# Substitutions in a minibinder against a rubrerythrin diiron-binding domain-containing protein

Target, from a Pseudomonadota bacterium: MSILFSASEIITMAIEVEKNGLNFYRAMVAKTKNEKAKTIFSFLATEETQHIKTFRELLKDLSPVAMSHTAEAEYNSYLNALTSSRIFTPDVDMDKLVKEIKDDIGAVDIAIKAEQESILFYYELREQTKAESRANIEAIIEEEKMHFAKLTQLKADLAKKQ

Starting binder, 66 residues: MRFEDMSPEERRAFKESTIKELKEFIARKGEDAAFYTRALEQLQEIGDEDELSFELAVAIGKMLAQ

Here is the predicted structure of the unmutated complex.
């Protein structure tokens, strides 16, 4: 029901997911005792703040009218699954999520999954937006890819020091 | 070193010192240049009274001191 294929609705969802990601990374900065992980989580928190700012600016220029009224049922099912399966959905119980994390590797695993989900989601958002707005979304996608690569390296580094 | 334990002027001075050290580190063209260049941009773009920016500066400063 929340998927109407309007770019403005998708960007509004993206902002809420980024806010939850910000809260997650802030909690991990407070919780981790590993200095490299703390640096990376701090960096990711500041990046989420900048992504929220970018999406808010994009939202000012977008029409609320749904982009796809003829989308196939299978594609609509895909978009619904993509949005509802994200770790940082608007209704996430952040306190429970953070409490269940046992160590830095567990935190990094959640972060990796969140970055992968964002990459997939923002590619679909890019397809829903006008060409002149796509450059901003593409820049965010490239930043998410760098985050994913950096987190993957952090996980490998943490695993070596067990 | 906690955000709330420093005056605004102390936080500004600390952040500026960290930025200077980070610029010198990047100039040596070490590994992860893209990551550190983006971190520098974040420290320069976010205001001095932002707690997240301060926490990033602290974390970077500790890493550079190693």
């Amino acid at each position: 029901m929340s998927i109407l294929f309007s770019a403005s609705e998708i960007i509004t969802m993206a902002i809420e997911v980024e806010k939850n990601g910000l809260n997650f990374y802030r909690a991990m900065v407070a919780k981790t005792k590993n200095e490299k992980a703390k640096t990376i989580f701090s960096f990711l928190a500041t990046e989420e703040t900048q992504h929220i700012k970018t999406f808010r600016e994009l939202l000012k220029d977008l029409s609320p009218v749904a982009m796809s009224h003829t989308a196939e049922a299978e594609y609509n099912s895909y978009l619904n699954a993509l949005t509802s399966s994200r770790i940082f959905t608007p209704d996430v119980d952040m306190d429970k999520l953070v409490k269940e994390i046992k160590d830095d590797i567990g935190a990094v695993d959640i972060a990796i999954k969140a970055e992968q989900e964002s990459i997939l989601f923002y590619y679909e958002l890019r397809e829903q937006t006008k060409a002149e707005s796509r450059a901003n979304i593409e820049a965010i996608i490239e930043e998410e890819k760098m985050h994913f690569a950096k987190l993957t390296q952090l996980k490998a580094d943490l695993a070596k020091k067990q | 070193m906690r955000f709330e334990d420093m005056s605004p002027e102390e936080r500004r001075a600390f952040k500026e010192s960290t930025i200077k050290e980070l610029k010198e580190f990047i100039a040596r063209k070490g590994e992860d240049a893209a990551f550190y260049t983006r971190a520098l941009e974040q420290l320069q773009e976010i205001g001095d009274e932002d707690e997240l920016s301060f926490e990033l500066a602290v974390a970077i400063g500790k890493m550079l001191a190693q």

The site is a helical surface of the target. Binder helix 2 lies against target Phe43, Thr46, Glu47, Met146 and Lys150, while helix 3 reaches target Arg26, Thr39, Ser42, Phe43, Ala45 and Thr46. All structures and outcomes here come from computation, not from measurements of binding. Each candidate carries one substitution in the running best, initially the starting binder, and is compared with it.

## Helix 2 around target Phe43

Changing binder arginine 38 to leucine is predicted to destabilize the complex greatly. Arg38, in helix 2, packs against target Phe43, Glu47 and Met146 and forms a salt bridge with Glu47. Leucine cannot supply that charge pairing, a likely cost, although the candidate has no reliable pose to inspect.

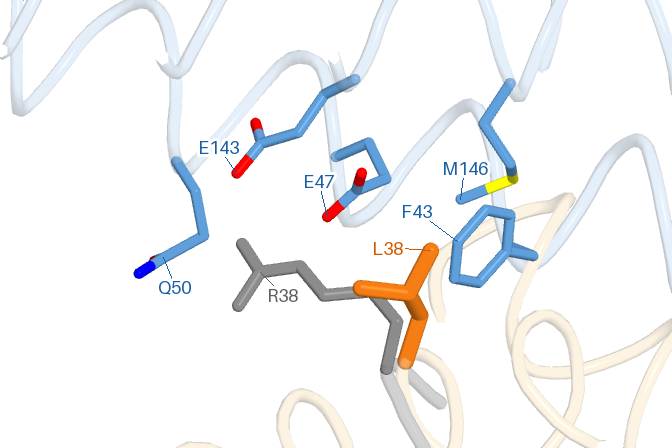
Arginine 38 to leucine beside target Phe43, Glu47 and Met146, with the old side chain gray, the new one orange and target residues blue. Only one of the repeated predictions is pictured each time, with dashes for its possible hydrogen bonds; the text goes by what most predictions agree on, which may be fewer bonds.

With arginine 38 to lysine, the modelled interface deteriorates, and the binder's placement is uncertain. Lysine keeps the positive charge but lacks the broad guanidinium group, so charge alone seems insufficient beside target Glu47.

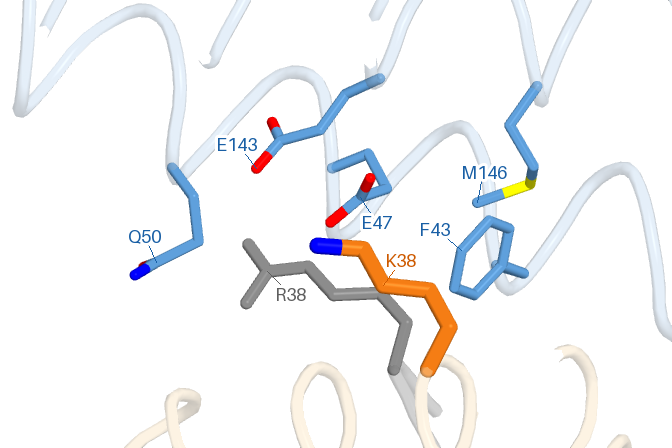
Arginine 38 to lysine, with target Phe43, Glu47 and Met146.

Binder phenylalanine 35 to methionine gives a much poorer predicted binder. The original ring, also in helix 2, rests against target Phe43 and Lys150. No dependable pose emerges for methionine, whose flexible chain may be an inadequate replacement for a flat aromatic surface.

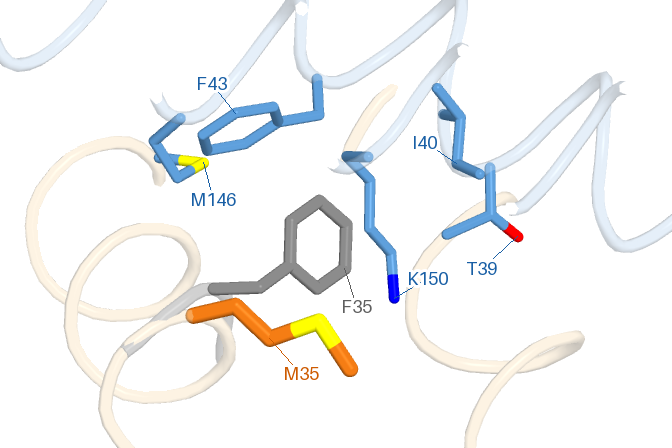
Phenylalanine 35 to methionine, with target Ile40, Phe43 and Lys150.

## The end of helix 3

Substituting binder lysine 62 to glutamate is predicted to destabilize the complex. Lys62 only grazes target Glu35, but the substitution puts a negative charge near that acid. Repulsion is plausible, though the pose is too uncertain to show it.

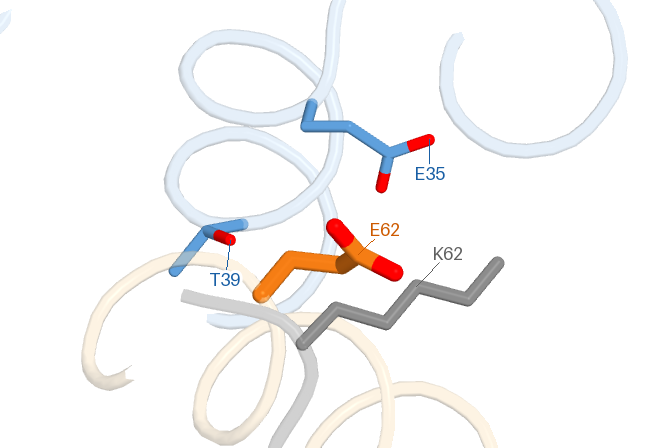
Lysine 62 to glutamate, with target Glu35 and Thr39.

## Helix 2 at target Thr46, Glu47 and Phe43

When binder glutamine 42 changes to asparagine, the modelled interface improves greatly. Gln42 packs against target Thr46 and hydrogen-bonds to Glu47. Asn42 keeps both interactions and adds a hydrogen bond to Thr46, suggesting that the shorter amide better matches this polar pair. Elsewhere, binder Arg38 trades packing on target Glu47 for Glu143, binder Ile46 reaches target Thr49, and binder Leu52 reaches target Val29. This candidate becomes the running best.

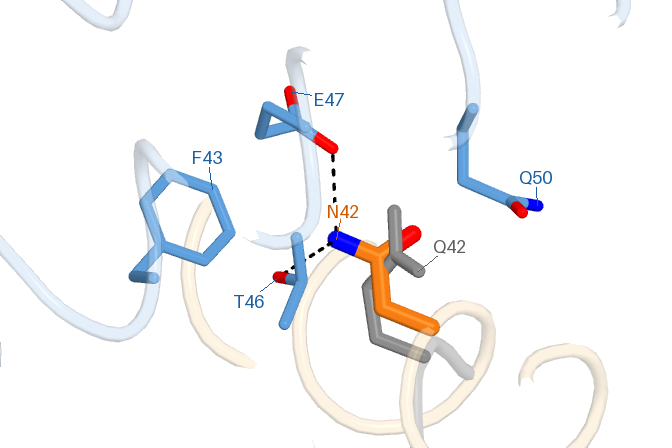
Glutamine 42 to asparagine, with target Thr46, Glu47 and Gln50.

In the Asn42 background, phenylalanine 35 to methionine is predicted to destabilize the complex severely. Binder Phe35 now contacts target Ile40, Phe43, Met146 and Lys150. Methionine retains only Phe43 and the binder adopts a different pose, consistent with the ring anchoring this end of the interface.

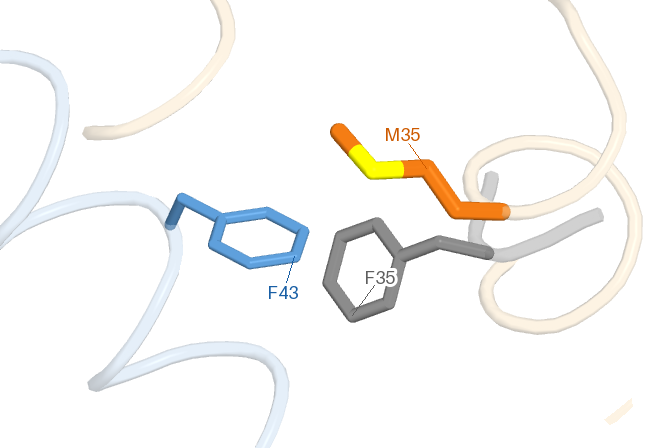
Phenylalanine 35 to methionine in the Asn42 binder, with target Phe43.

## Along helix 3

Lysine 62 to tyrosine makes a poorer predicted binder. In the running best, binder Lys62 forms a salt bridge with target Glu35. Tyrosine instead lies against target Val29 in a different pose, and this nonpolar contact apparently does not repay the lost charge pair.

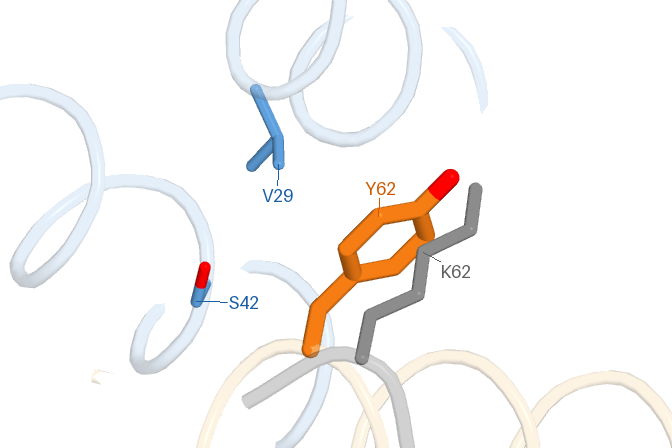
Lysine 62 to tyrosine, with target Val29 and Ser42.

The substitution of binder glutamate 55 to phenylalanine causes the modelled interface to deteriorate. Both side chains pack against target Val29, and binder Arg38 even regains its packing on target Glu47. The contacts do not explain the decline, but added hydrophobic bulk brings no predicted benefit here.

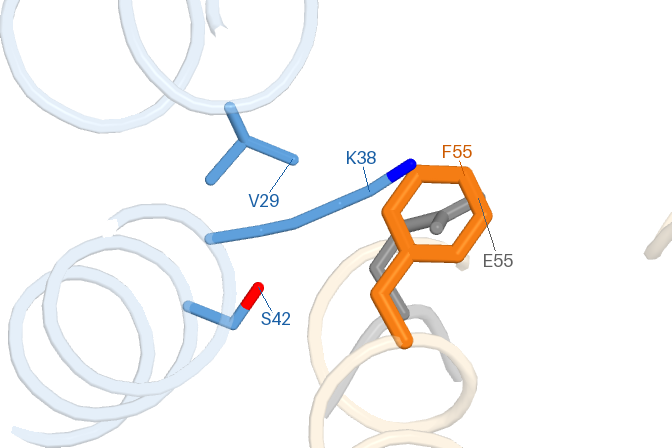
Glutamate 55 to phenylalanine, with target Val29, Lys38 and Ser42.

Binder valine 58 to lysine leaves the predicted stability of the complex essentially unchanged. Neither residue makes a consistent contact with the target, which probably accounts for the tolerance. The running best keeps valine.

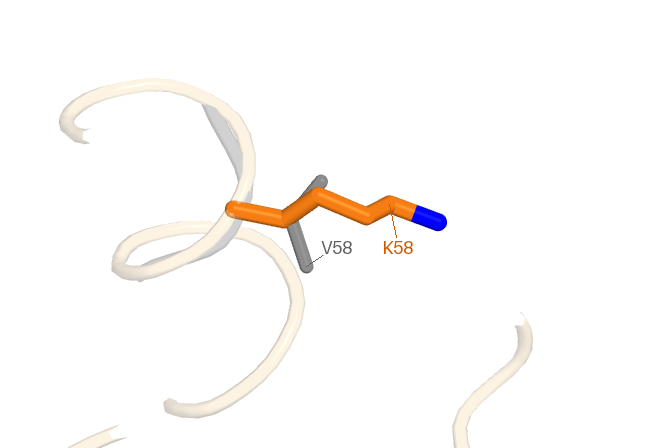
Valine 58 to lysine, with no target residue near enough to be drawn.

## Late helix 2 and the following loop

Changing binder asparagine 42 to isoleucine yields a far poorer predicted binder, with no trustworthy pose. The isoleucine side chain cannot make the amide's hydrogen bonds to target Thr46 and Glu47. Together with the glutamine comparison, this suggests that both polarity and length matter.

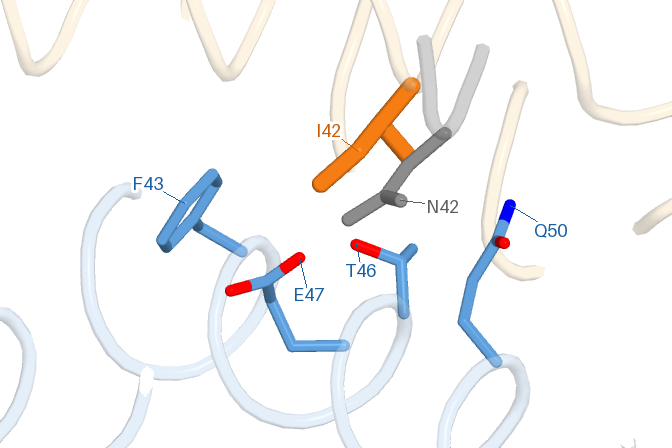
Asparagine 42 to isoleucine, with target Thr46, Glu47 and Gln50.

With binder isoleucine 46 to phenylalanine, the modelled interface holds about level. This loop residue packs against target Thr46, Thr49 and Gln50, and the ring covers the same patch. Binder Leu52 loses target Val29 and Ala45, and binder Glu55 loses Val29, without an evident net penalty. Isoleucine is retained.

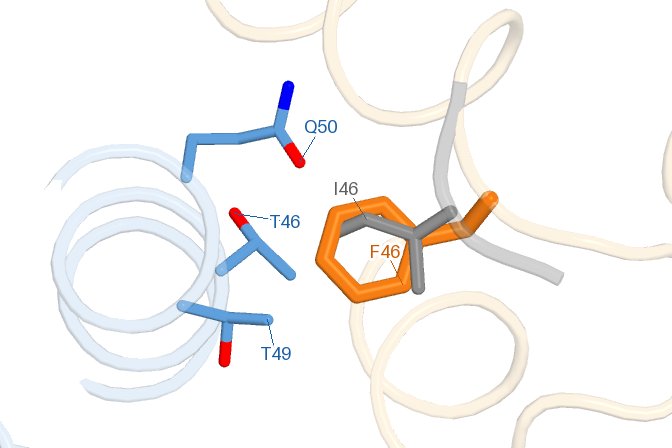
Isoleucine 46 to phenylalanine, with target Thr46, Thr49 and Gln50.

## Helix 3 near target Glu35

Binder lysine 62 to valine is predicted to destabilize the complex strongly. The salt bridge with target Glu35 disappears, and valine meets target Val29 and Ser42 in another pose. Glutamate, tyrosine and valine all remove the positive charge, which may help hold helix 3 in position.

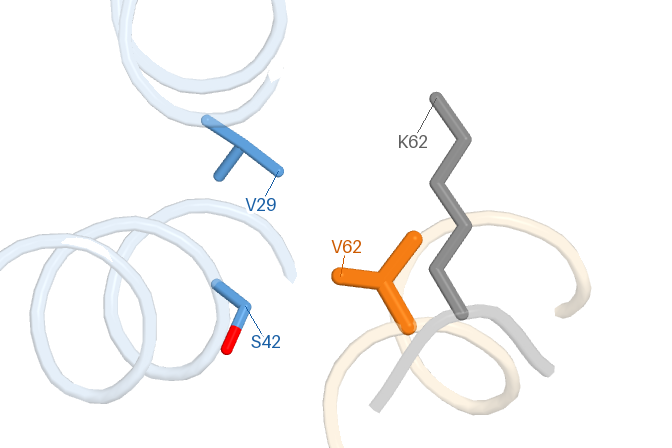
Lysine 62 to valine, with target Val29 and Ser42.

## The loop between helices 2 and 3

Binder isoleucine 46 to leucine gives a comparable predicted binder. Leucine touches target Thr46 but gives up Thr49 and Gln50. Binder Leu52 and Glu55 lose target Val29, while Leu52 picks up target Leu22 and binder Arg38 packs on target Glu47. These changes may offset one another, and the running best stands.

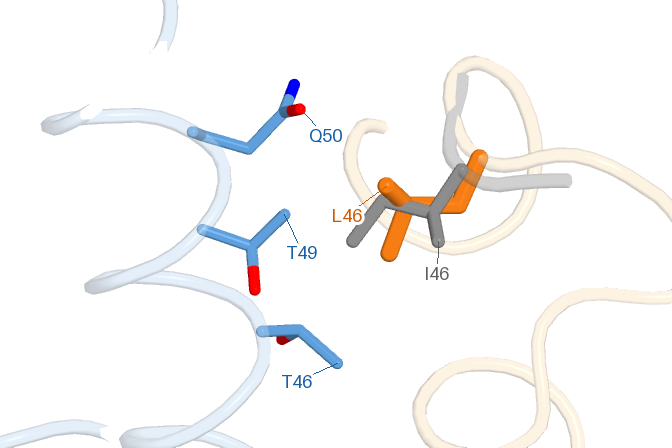
Isoleucine 46 to leucine, with target Thr46, Thr49 and Gln50.

On changing isoleucine 46 to tryptophan, the modelled interface deteriorates sharply. Tryptophan keeps only target Thr49, and binder Leu52 and Glu55 lose target Val29. The Val29 losses also occur with phenylalanine and leucine, so a likelier cause is that the large indole cannot settle against target Thr46, which the tolerated residues all touch.

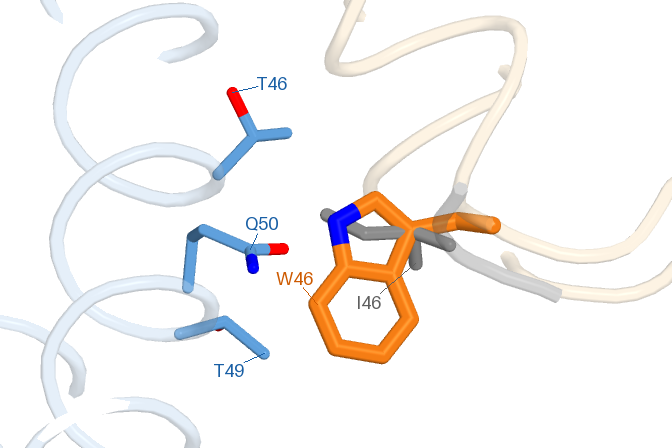
Isoleucine 46 to tryptophan, with target Thr46, Thr49 and Gln50.

## The center of the helix 2 and helix 3 face

Binder leucine 56 to glutamate produces a much poorer predicted binder that cannot be placed with confidence. Leu56 extends from helix 3 onto target Ser42, Phe43 and Thr46. Burying a carboxylate against this uncharged patch would probably cost hydration without providing a charged partner.

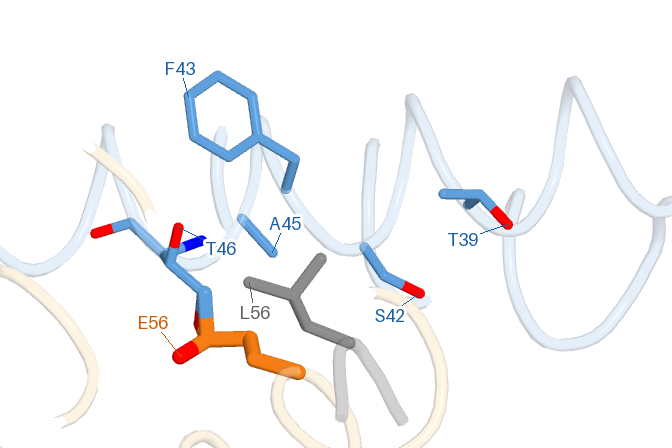
Leucine 56 to glutamate, with target Ser42, Phe43 and Thr46.

Arginine 38 to lysine, now in the Asn42 binder, is predicted to destabilize the complex. Lysine preserves the salt bridges with target Glu47 and Glu143 and the packing on Phe43, Glu143 and Met146, and also packs on Glu47, so its own contacts do not explain the result. Farther away, binder Ile46 loses target Thr49, and binder Leu52 and Glu55 lose target Val29. Arginine's geometry may matter in a way that these contacts miss.

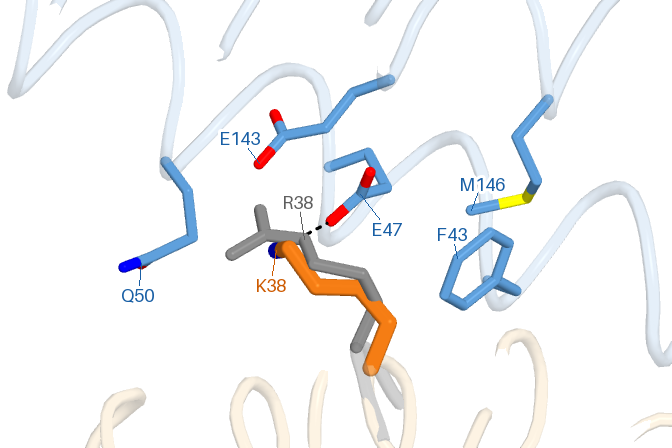
Arginine 38 to lysine, with target Phe43, Glu47, Glu143 and Met146.

With binder alanine 59 to glycine, the modelled interface improves. Ala59, in helix 3, packs against target Thr39, whereas glycine only brushes it. Binder Arg38 gains packing on target Glu47, while binder Glu55 loses target Val29 and binder Leu56 loses target Ser42. Removing the methyl group may let the helix seat more comfortably, although the contacts offer no clear explanation. Gly59 joins Asn42 in the running best.

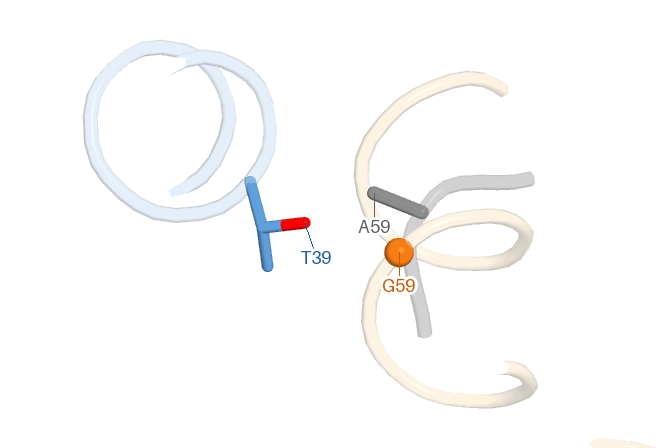
Alanine 59 to glycine, with target Thr39.

In this background, phenylalanine 35 to methionine gives a far poorer predicted binder. The ring's packing on target Ile40, Phe43 and Lys150 gives way to an unresolved pose. The same result in each background suggests that hydrophobicity alone is not enough at binder position 35.

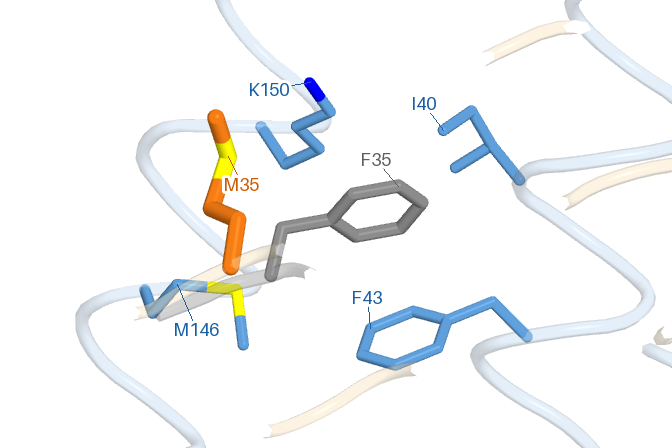
Phenylalanine 35 to methionine in the Gly59 binder, with target Ile40, Phe43 and Lys150.

Binder glycine 59 to leucine is predicted to destabilize the complex greatly. The pose shifts, and light contact with target Thr39 becomes light contact with Ser42. Binder Phe35 loses target Ile40, and binder Ile46 loses target Thr49 and Gln50. The order of glycine, then alanine, then leucine suggests little room for a side chain here.

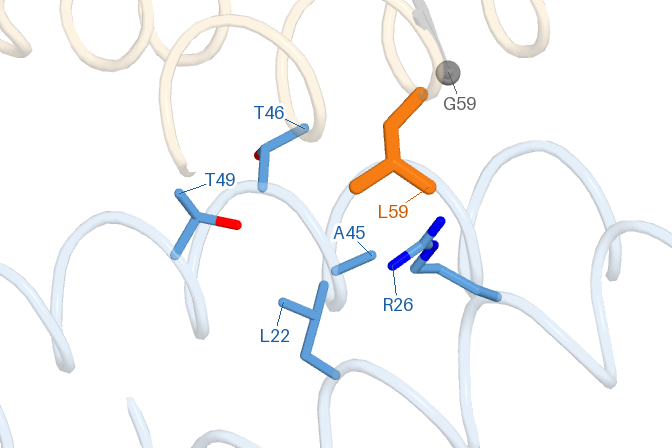
Glycine 59 to leucine, with target Leu22, Arg26, Ala45, Thr46 and Thr49.

## The complete interface

The best design overall combines glutamine 42 to asparagine with alanine 59 to glycine. It is a far better predicted binder than the start, and its interface is modelled with confidence.

Final binder: MRFEDMSPEERRAFKESTIKELKEFIARKGEDAAFYTRALENLQEIGDEDELSFELAVGIGKMLAQ

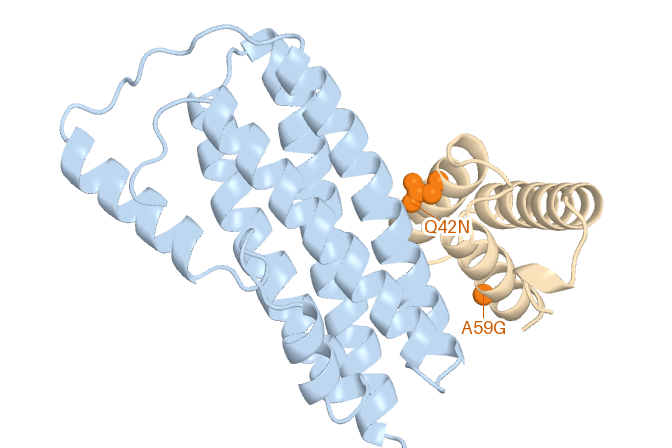
The whole final complex, with the target pale blue, the binder pale orange and the substituted positions 42 and 59 as orange spheres.

The predictions favor a nonpolar center around target Phe43, with an aromatic ring at binder position 35 and leucine at 56. Beside it, they favor arginine at binder position 38, pairing with target Glu47 and Glu143, and the short amide of asparagine at 42, hydrogen-bonding to target Thr46 and Glu47. Helix 3 does best with glycine at 59, opposite target Thr39, and lysine at 62, opposite target Glu35.

Binder position 46 accepts isoleucine, leucine or phenylalanine against target Thr46, and position 58 accepts valine or lysine. Binder Asp32 pairs with target Lys150, Glu45 hydrogen-bonds to target Gln50, Ala39 packs on target Phe43, and Leu52 covers target Arg26, Val29 and Ala45, but these positions are untested.

The predictions argue against methionine at binder position 35, leucine or lysine at 38, a nonpolar residue at 42, tryptophan at 46, phenylalanine at 55, an acid at 56, bulk at 59 and loss of the positive charge at 62.